# Mutating an antibody Fv against the sulfurtransferase GlpE

GlpE from *Jeotgalicoccus* is a thiosulfate sulfurtransferase, an enzyme of the rhodanese family. The site considered here combined a partly acidic loop with the face of a neighbouring helix.

Target sequence: MEVNINEVKNLLKEENVEILDVREPQELVDDGYIEGTHHIPMSEFDVETVPLDKSKKYYVMCLAGGRSARVVEYMEKCGFDATNLEGGIKAYTGEKLYK

Starting Fv: VH: EVQLQQSGAELVKPGASVKLSCTASGFSFEVYNIHWVKQRPEQGLEWIGRIDHFLGSAKYDPKFQGKATITADTSSNTAYLQLSSLTSEDTAVYYCARYRGEAYWGQGTTLTVSS VL: DIVLTQSQKFMSTSVGDRVSVTCKASQNIGNRLAWYQQKPGQSPKALIYSAKNRQSGVPDRFTGSGSGTDFTLTISNVQSEDLAEYFCQQNLEYPFTFGGGTKLEIK

In silico complex, binder last:
């Protein structure tokens, strides 16, 4: 299942929802990030050390949706509720923060 | 039934290399990390590292960087620990384990490094 | 690295007693603490995960408690087969680390 990245503001208002940004740290510096998202680089994405909760709904984003789709597939195999944010930061039209 | 079956005891000479194996059954090998742990009587339990099947990458305790190489073969559900440039300090029992919620351990492989 | 300290290296008890094994973490690890039992000549066996959850097949006389930095494994109605060494392990961050162990002797 996929959801357009521009739904993220509405998703952030929902209880029991978390947005995961799986880009590498330098990408947040270069391209900005969305306030309220949790940053877990794909290179460090390890369900054994990342504090994931099976009762939560996760939406996953990256630059354009490719890496996040791989993370979603992996999260689903591990028993988590995850959905890909299609388009990623590249297609995001809302306000961004910079580090 | 979740099982981690380890290869048999090894007796090797200093300076050699050895490759230990850990074969999994009873669970989806591709979604669980396989960890390796060293045990010596006076040193306790030491985490060596783990391999994930998402990225196919290994992470190590810095103390084992360069000593240990962890690999896996998903077609045979087998993880491997290779130890290089063996010394007497490498004499130990080596376990593989699967964590995340409930944990499961292999039976252990005794490695003896002796001239 | 997160250091786990089991202050008692040896403990002595009798069948039917209640015994508590403690583990202290050098920093807050939330509930990311497991307990293992290792009998002489055997591999470790999981008892408790996530500080308080009993592994499938473990008798209910084994209970875990605590969070943050202070954790306890309690064995009620101790049985002769509980003769073992008990280890805590943190799984919050790599490298995963273990306590030094507590050897339980049954009188």
């Amino acid at each position: 299942m996929e959801v357009n990245i521009n739904e993220v503001k509405n998703l952030l208002k929902e209880e029991n929802v978390e947005i995961l940004d799986v880009r590498e740290p330098q990408e947040l510096v270069d391209d900005g990030y969305i306030e309220g998202t949790h940053h877990i680089p794909m290179s460090e994405f390890d369900v054994e050390t990342v504090p994931l909760d099976k009762s939560k709904k996760y939406y996953v984003m990256c630059l354009a949706g490719g890496r996040s789709a791989r993370v979603v597939e992996y999260m689903e195999k591990c028993g988590f509720d995850a959905t890909n944010l299609e388009g990623g930061i590249k297609a995001y039209t809302g306000e961004k923060l910079y580090k | 039934e979740v099982q981690l079956q380890q290869s048999g005891a090894e007796l090797v000479k200093p300076g050699a290399s050895v490759k230990l194996s850990c074969t999994a059954s009873g669970f989806s090998f591709e979604v669980y990390n396989i960890h390796w742990v060293k045990q010596r009587p006076e040193q306790g339990l030491e985490w060596i590292g783990r391999i994930d099947h998402f990225l196919g990458s290994a992470k190590y305790d810095p103390k084992f960087q360069g000593k240990a190489t962890i690999t896996a073969d998903t077609s045979s559900n087998t993880a491997y620990l290779q130890l290089s440039s063996l010394t007497s300090e490498d004499t130990a029992v080596y376990y593989c384990a699967r964590y995340r919620g409930e944990a499961y351990w292999g039976q252990g492989t005794t490695l003896t490094v002796s001239s | 690295d997160i250091v786990l300290t089991q202050s008692q290296k040896f403990m002595s008890t009798s069948v039917g007693d209640r015994v508590s094994v403690t583990c202290k973490a050098s920093q807050n690890i939330g509930n990311r603490l497991a307990w293992y039992q290792q009998k002489p000549g055997q591999s470790p066996k999981a008892l408790i995960y996530s500080a308080k959850n009993r592994q499938s097949g473990v008798p209910d006389r084994f209970t875990g408690s605590g969070s943050g930095t202070d954790f306890t494994l309690t064995i009620s109605n101790v049985q002769s087969e509980d003769l073992a060494e008990y280890f805590c392990q943190q799984n919050l961050e790599y490298p995963f680390t273990f306590g030094g162990g507590t050897k339980l002797e049954i009188k």

Every structure was computed, and every verdict on binding came from a predicted interface, not a measurement. Binder residues carry H: or L: for the heavy or light chain, target residues have no prefix, and numbering is sequential along each chain.

In the starting model, H:N33, H:H35, H:R50, L:R32 and L:Y94 made polar contacts around D46 and E48 in the loop, while L:F96 lay against T49. H:F54 and H:R100 each touched both loop and helix, and H:V31 rested on K77. Each variant was built from, and compared with, the working design, meaning the best one so far.

## H:R100I and L:F96P

The variant with H:R100I and L:F96P scored far below the starting design. H:R100 had lain against V47, E48 and C78, and L:F96 against T49, but the mutant could not be placed reliably on the target. Isoleucine lacks arginine's reach, and proline removes an aromatic ring while constraining the backbone, so either could have been responsible.

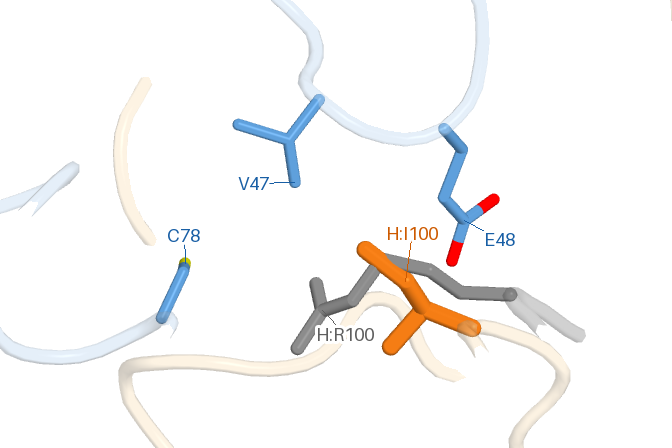
H:R100I beside V47, E48 and C78, with the old side chain in gray, the new one in orange and target residues in blue. Each close-up shows one of several predicted models, with close polar atoms joined by dashes; the text goes by what most predictions agree on, which may be fewer bonds.

## H:N33R and L:L92Q

Predicted binding was sharply reduced by H:N33R with L:L92Q. H:N33 had hydrogen-bonded to D46 and, through its backbone, to E48, whereas L:L92 had only grazed T49. No dependable complex emerged. Arginine looks attractive beside acidic residues, but it may have been too long for this spot.

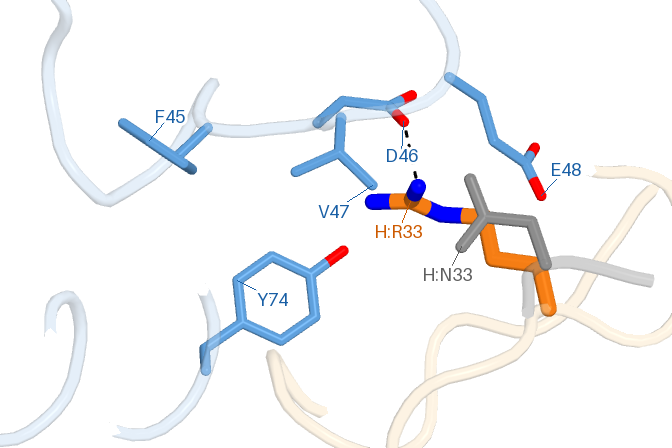
H:N33R near D46, E48 and Y74.

## H:N33K and H:F54Q

The calculation strongly disfavored H:N33K combined with H:F54Q. Besides replacing the asparagine, this removed a ring that had nestled against M42, R70, V71 and Y74. Polar glutamine is probably a poor substitute on that largely hydrophobic surface, although the variant's position was too uncertain to reveal new contacts.

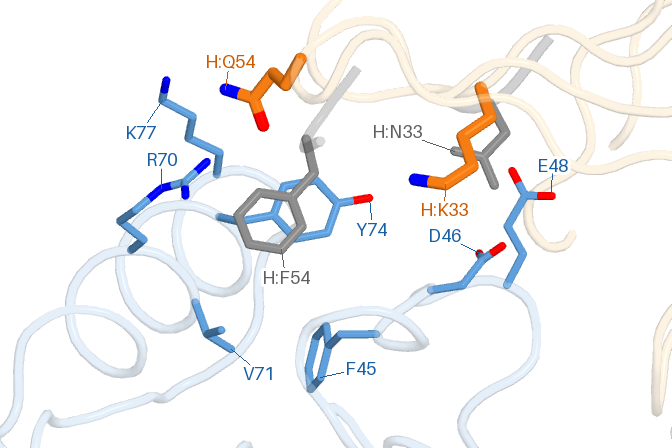
H:F54Q and H:N33K laid onto the earlier design's pose, near D46, E48, R70, V71 and Y74.

## H:F54K and H:Y99I

With H:F54K and H:Y99I, the Fv was expected to be a much weaker binder. Its binding mode was unresolved. Since H:Y99 had only brushed E48, the likelier cause was putting a charge where the phenylalanine ring had been, though the tyrosine might also have supported its own loop.

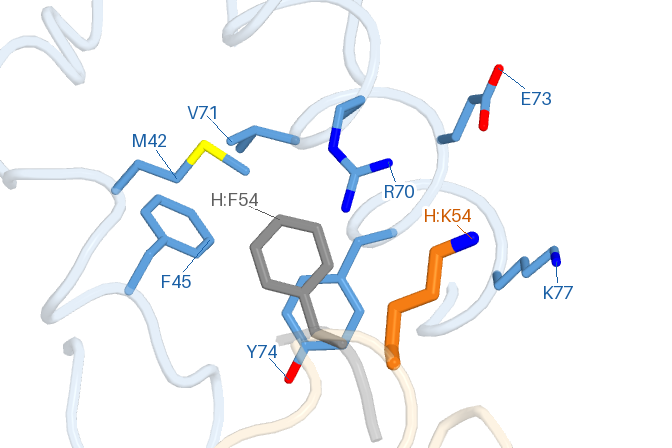
H:F54K among M42, R70, V71 and Y74.

## H:V31T and L:N91Q

Predicted binding was improved by H:V31T and L:N91Q, and both were carried forward. Threonine, similar to valine in size but bearing a hydroxyl, kept the contact with K77 and also reached C78. L:Q91 remained at the fringe of E48, as the asparagine had been. The extra helix contact may have helped, even though H:R100 now sat near the similarly charged K54, but neither mutation was tested alone.

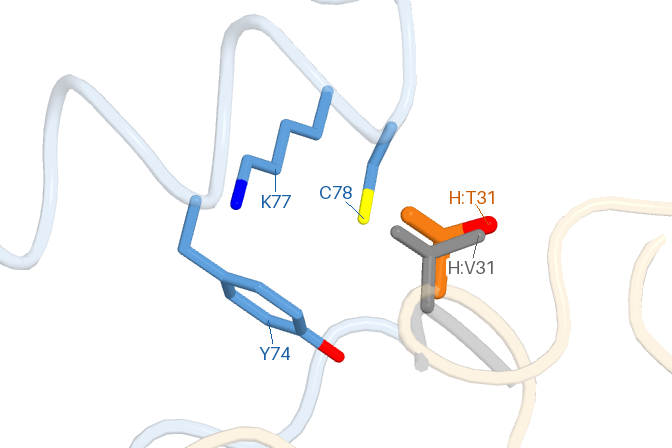
H:V31T next to Y74, K77 and C78.

## H:A58Q and L:F96W

Adding H:A58Q and L:F96W gave a variant that scored below the new working design. Neither side chain at H:58 engaged the target consistently. The tryptophan leaned on E48 instead of T49, and H:N33 traded its backbone hydrogen bond to E48 for a side-chain one. H:R100 also lost E48, and H:T31 lost C78, suggesting that the larger ring disturbed its surroundings.

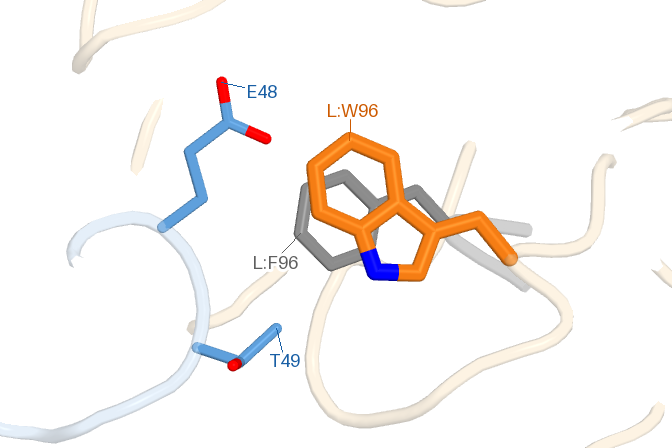
L:F96W with E48 and T49.

## H:G56D and L:F96W

Pairing H:G56D with L:F96W reduced predicted binding. Position H:56 had no lasting target contact before or after. The ring at L:96 again shifted from T49 to E48, and H:N33 made the same hydrogen-bond trade. Seeing this with a different partner mutation pointed toward the tryptophan as the cause.

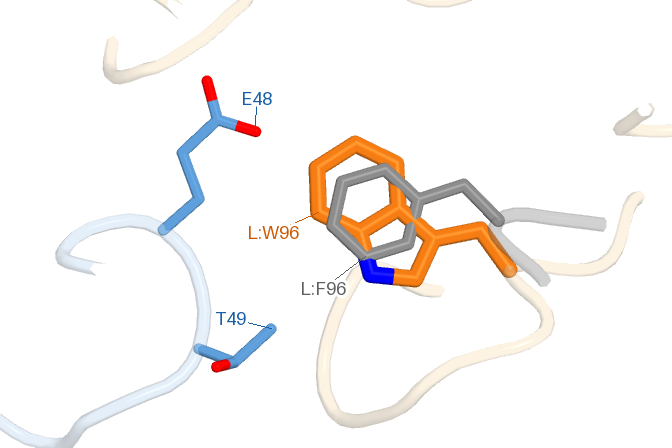
L:F96W beside the loop residues E48 and T49.

## H:T31P and H:F54Y

The combination of H:T31P and H:F54Y scored far below the working design. H:T31 had touched K77 and C78, while H:F54 had fitted against M42, F45, R70, V71 and Y74. The variant gave no trustworthy arrangement to inspect. Proline may have distorted CDR-H1, or tyrosine's hydroxyl may have been hard to bury.

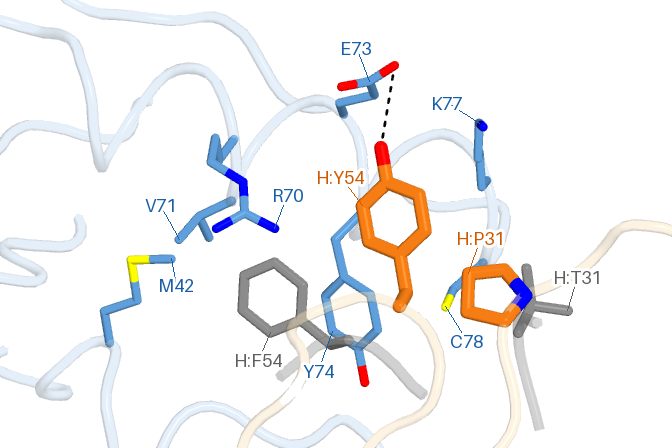
H:F54Y and H:T31P near M42, R70, V71, Y74, K77 and C78.

## H:N33R and H:D52M

H:N33R together with H:D52M was heavily disfavored by the calculation. H:D52 had sat close to D46, acid beside acid, so a neutral replacement should have eased repulsion. Yet the Fv found no convincing placement. As in the earlier H:N33R variant, losing the small hydrogen-bonding residue plausibly dominated.

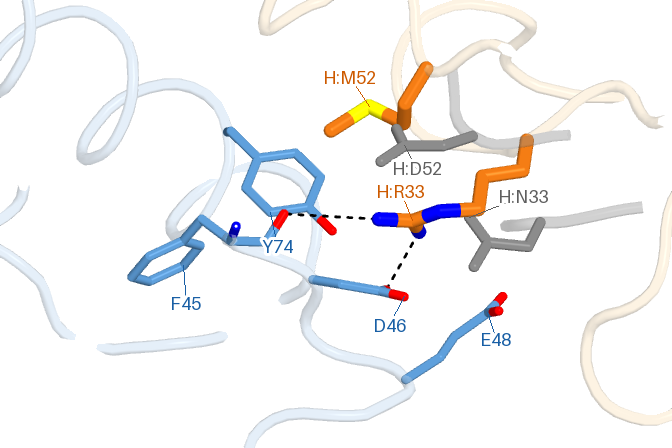
H:N33R and H:D52M around F45, D46, E48 and Y74.

## H:N33D and H:F54D

Predicted binding fell steeply with H:N33D and H:F54D. The model could not settle on a complex, leaving only the old contacts as a guide. Aspartate matches asparagine in size, but at H:33 it would replace a hydrogen-bond donor with a negative charge beside D46 and E48. At H:54 it would face a surface better suited to a nonpolar ring.

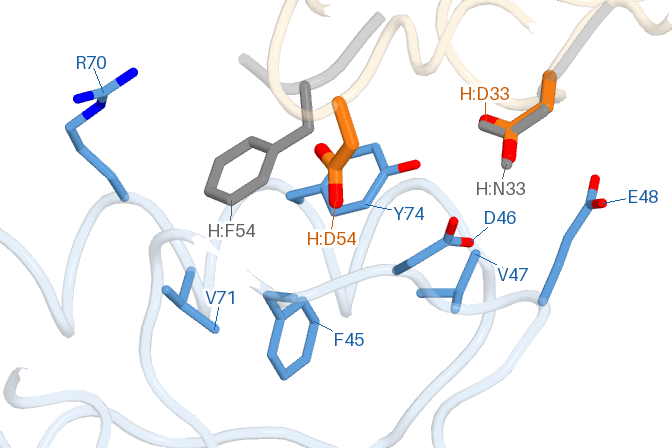
H:F54D and H:N33D superimposed on the earlier design's pose, with D46, E48, R70, V71 and Y74.

## H:D52V and H:Y99D

The variant carrying H:D52V and H:Y99D was expected to be a weaker binder. Valine removed the repulsion with D46 and rested against it and Y74. However, H:N33 lost its hydrogen bond to D46 and switched to bonding E48 through its side chain, while H:F54 left M42 despite gaining a backbone bond to R70. H:D99 only skimmed E48, but introduced another acid near it, which may have outweighed any benefit from the valine.

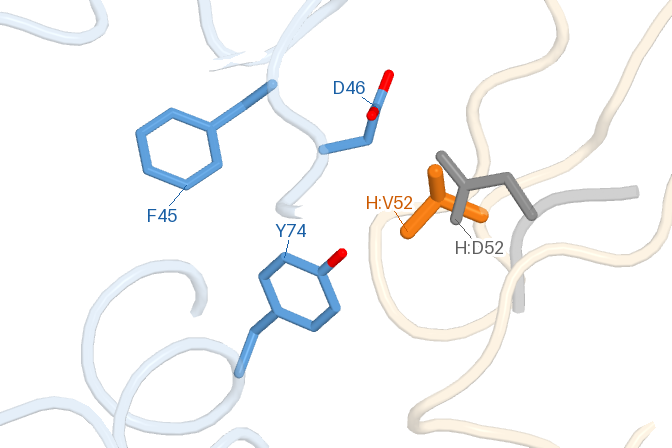
H:D52V facing F45, D46 and Y74.

## H:E30D and H:D52L

With H:E30D and H:D52L, the variant scored above the working design and replaced it. The shorter acid at H:30 preserved the salt bridge to K77. Leucine turned the like-charge encounter with D46 into a packing contact, this time leaving the H:N33 hydrogen bonds intact. H:R100 gained a hydrogen bond to the backbone of C78, while H:T31 lost touch with that residue. Relief of repulsion was a plausible explanation, although the two mutations were not separated.

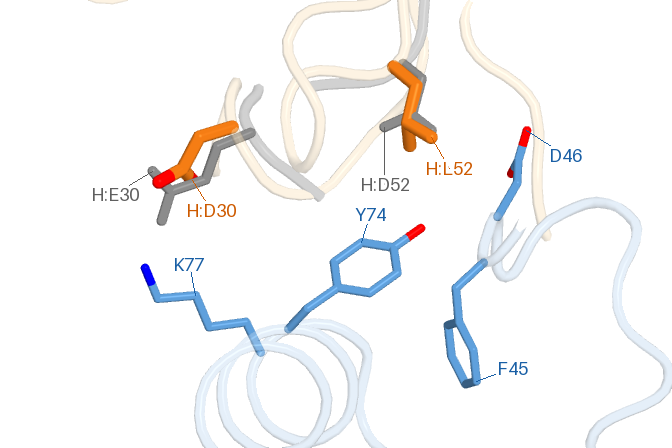
H:D52L and H:E30D with F45, D46, Y74 and K77.

## H:L52R and L:F96H

H:L52R and L:F96H greatly reduced predicted binding. The arginine lay along F45 and D46 and hydrogen-bonded to the backbones of M42, S43 and F45, but formed no salt bridge with D46. Histidine gave up T49 for a marginal contact with E48, H:L55 lost S43, and H:N33 again exchanged its backbone bond to E48 for a side-chain one. The new hydrogen bonds apparently did not repay the lost packing or the cost of confining a charged group.

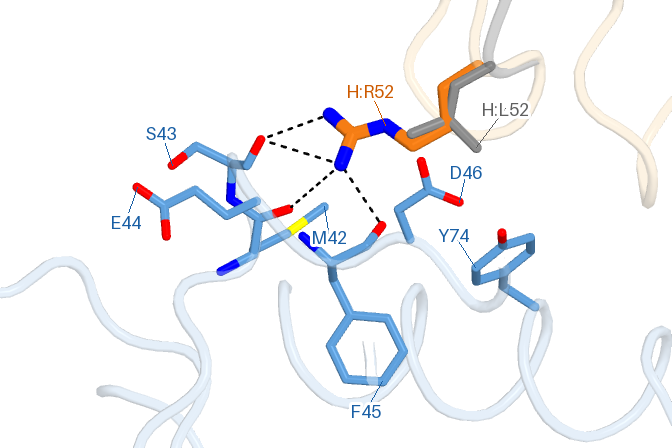
H:L52R alongside M42, S43, F45 and D46.

## H:A58Q and L:E93Q

Predicted binding was essentially unchanged by H:A58Q and L:E93Q, so neither was kept. H:Q58 made no stable target contact, and L:Q93, like the glutamate, hardly reached T49. Gains elsewhere, including H:L52 against Y74, seemed to offset losses such as H:F54 against M42 and V71. The result also hinted that H:A58Q had not been the problem in its earlier pairing with L:F96W.

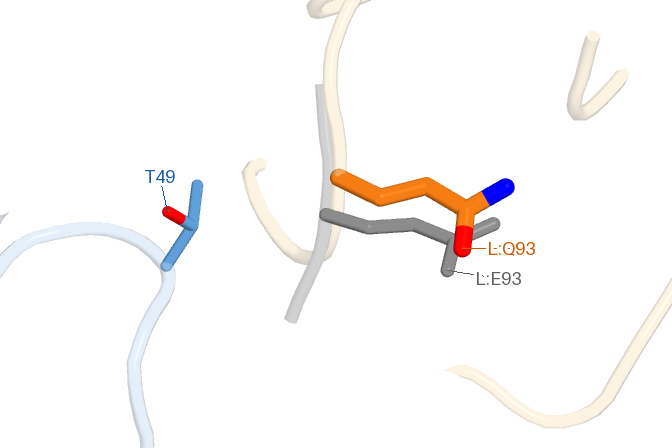
L:E93Q near T49.

## H:G56D and L:F96W on the updated working design

Introduced into the design that now carried H:D30 and H:L52, the pair H:G56D and L:F96W was disfavored by the calculation. H:D56 still found no steady partner, and tryptophan again contacted E48 in place of T49. H:N33 repeated its hydrogen-bond trade, while H:R100 lost its packing against V47 and E48. The larger ring appeared to fit poorly in this background too.

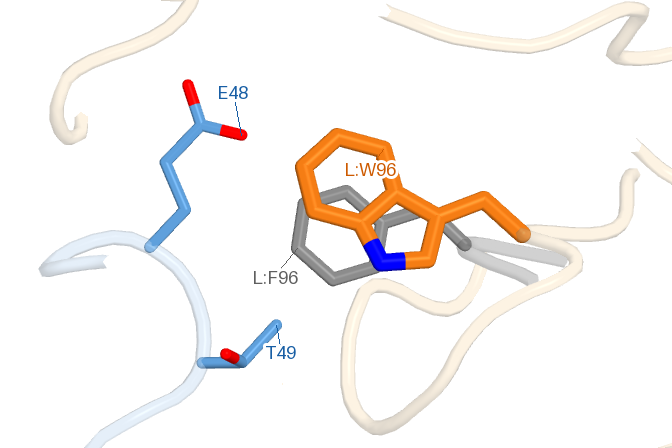
L:F96W shown with the target's E48 and T49.

## The final design

The best design overall was the variant that added H:E30D and H:D52L to H:V31T and L:N91Q. It scored far above the starting Fv, and its interface was predicted with confidence.

Final Fv: VH: EVQLQQSGAELVKPGASVKLSCTASGFSFDTYNIHWVKQRPEQGLEWIGRILHFLGSAKYDPKFQGKATITADTSSNTAYLQLSSLTSEDTAVYYCARYRGEAYWGQGTTLTVSS VL: DIVLTQSQKFMSTSVGDRVSVTCKASQNIGNRLAWYQQKPGQSPKALIYSAKNRQSGVPDRFTGSGSGTDFTLTISNVQSEDLAEYFCQQQLEYPFTFGGGTKLEIK

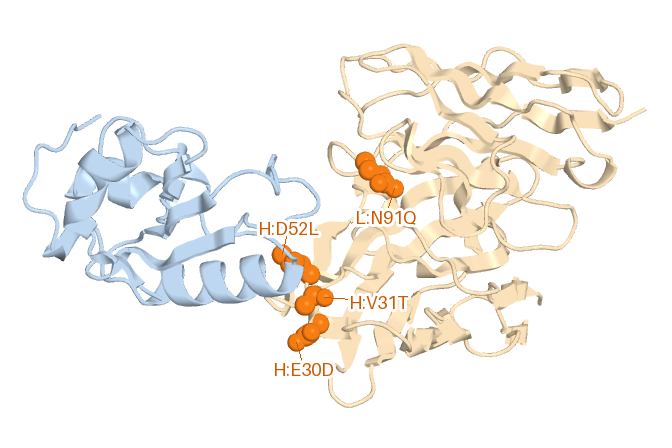
The final complex, with the target in pale blue, the binder in pale orange and side chains that differ from the start as orange spheres.

## What this target wants from a binder

The predictions favored compact hydrogen-bond donors at the acidic loop, notably asparagine at H:33. Every variant replacing it with arginine, lysine or aspartate scored far lower, though each carried a second mutation. Around it, H:R50 formed a salt bridge with D46, L:Y94 hydrogen-bonded to D46, and H:H35 and L:R32 bonded to E48 and its backbone, respectively. These neighbours were never varied.

For packing, the favored design kept phenylalanine at H:54 against M42, R70, V71 and Y74, leucine at H:55 against M42 and S43, and phenylalanine at L:96 against T49. A long arginine at H:100 spanned loop and helix. It also placed a neutral leucine at H:52 beside D46, and met K77 with an acid at H:30 and a small threonine at H:31.

The calculation disfavored variants with polar or charged replacements at H:54, tryptophan, histidine or proline at L:96, proline at H:31, arginine at H:52, or an added acid near E48. Despite the loop's acidity, no variant that added a lysine or arginine was favored, which suggested that fitting around the existing hydrogen bonds mattered more than supplying opposite charge.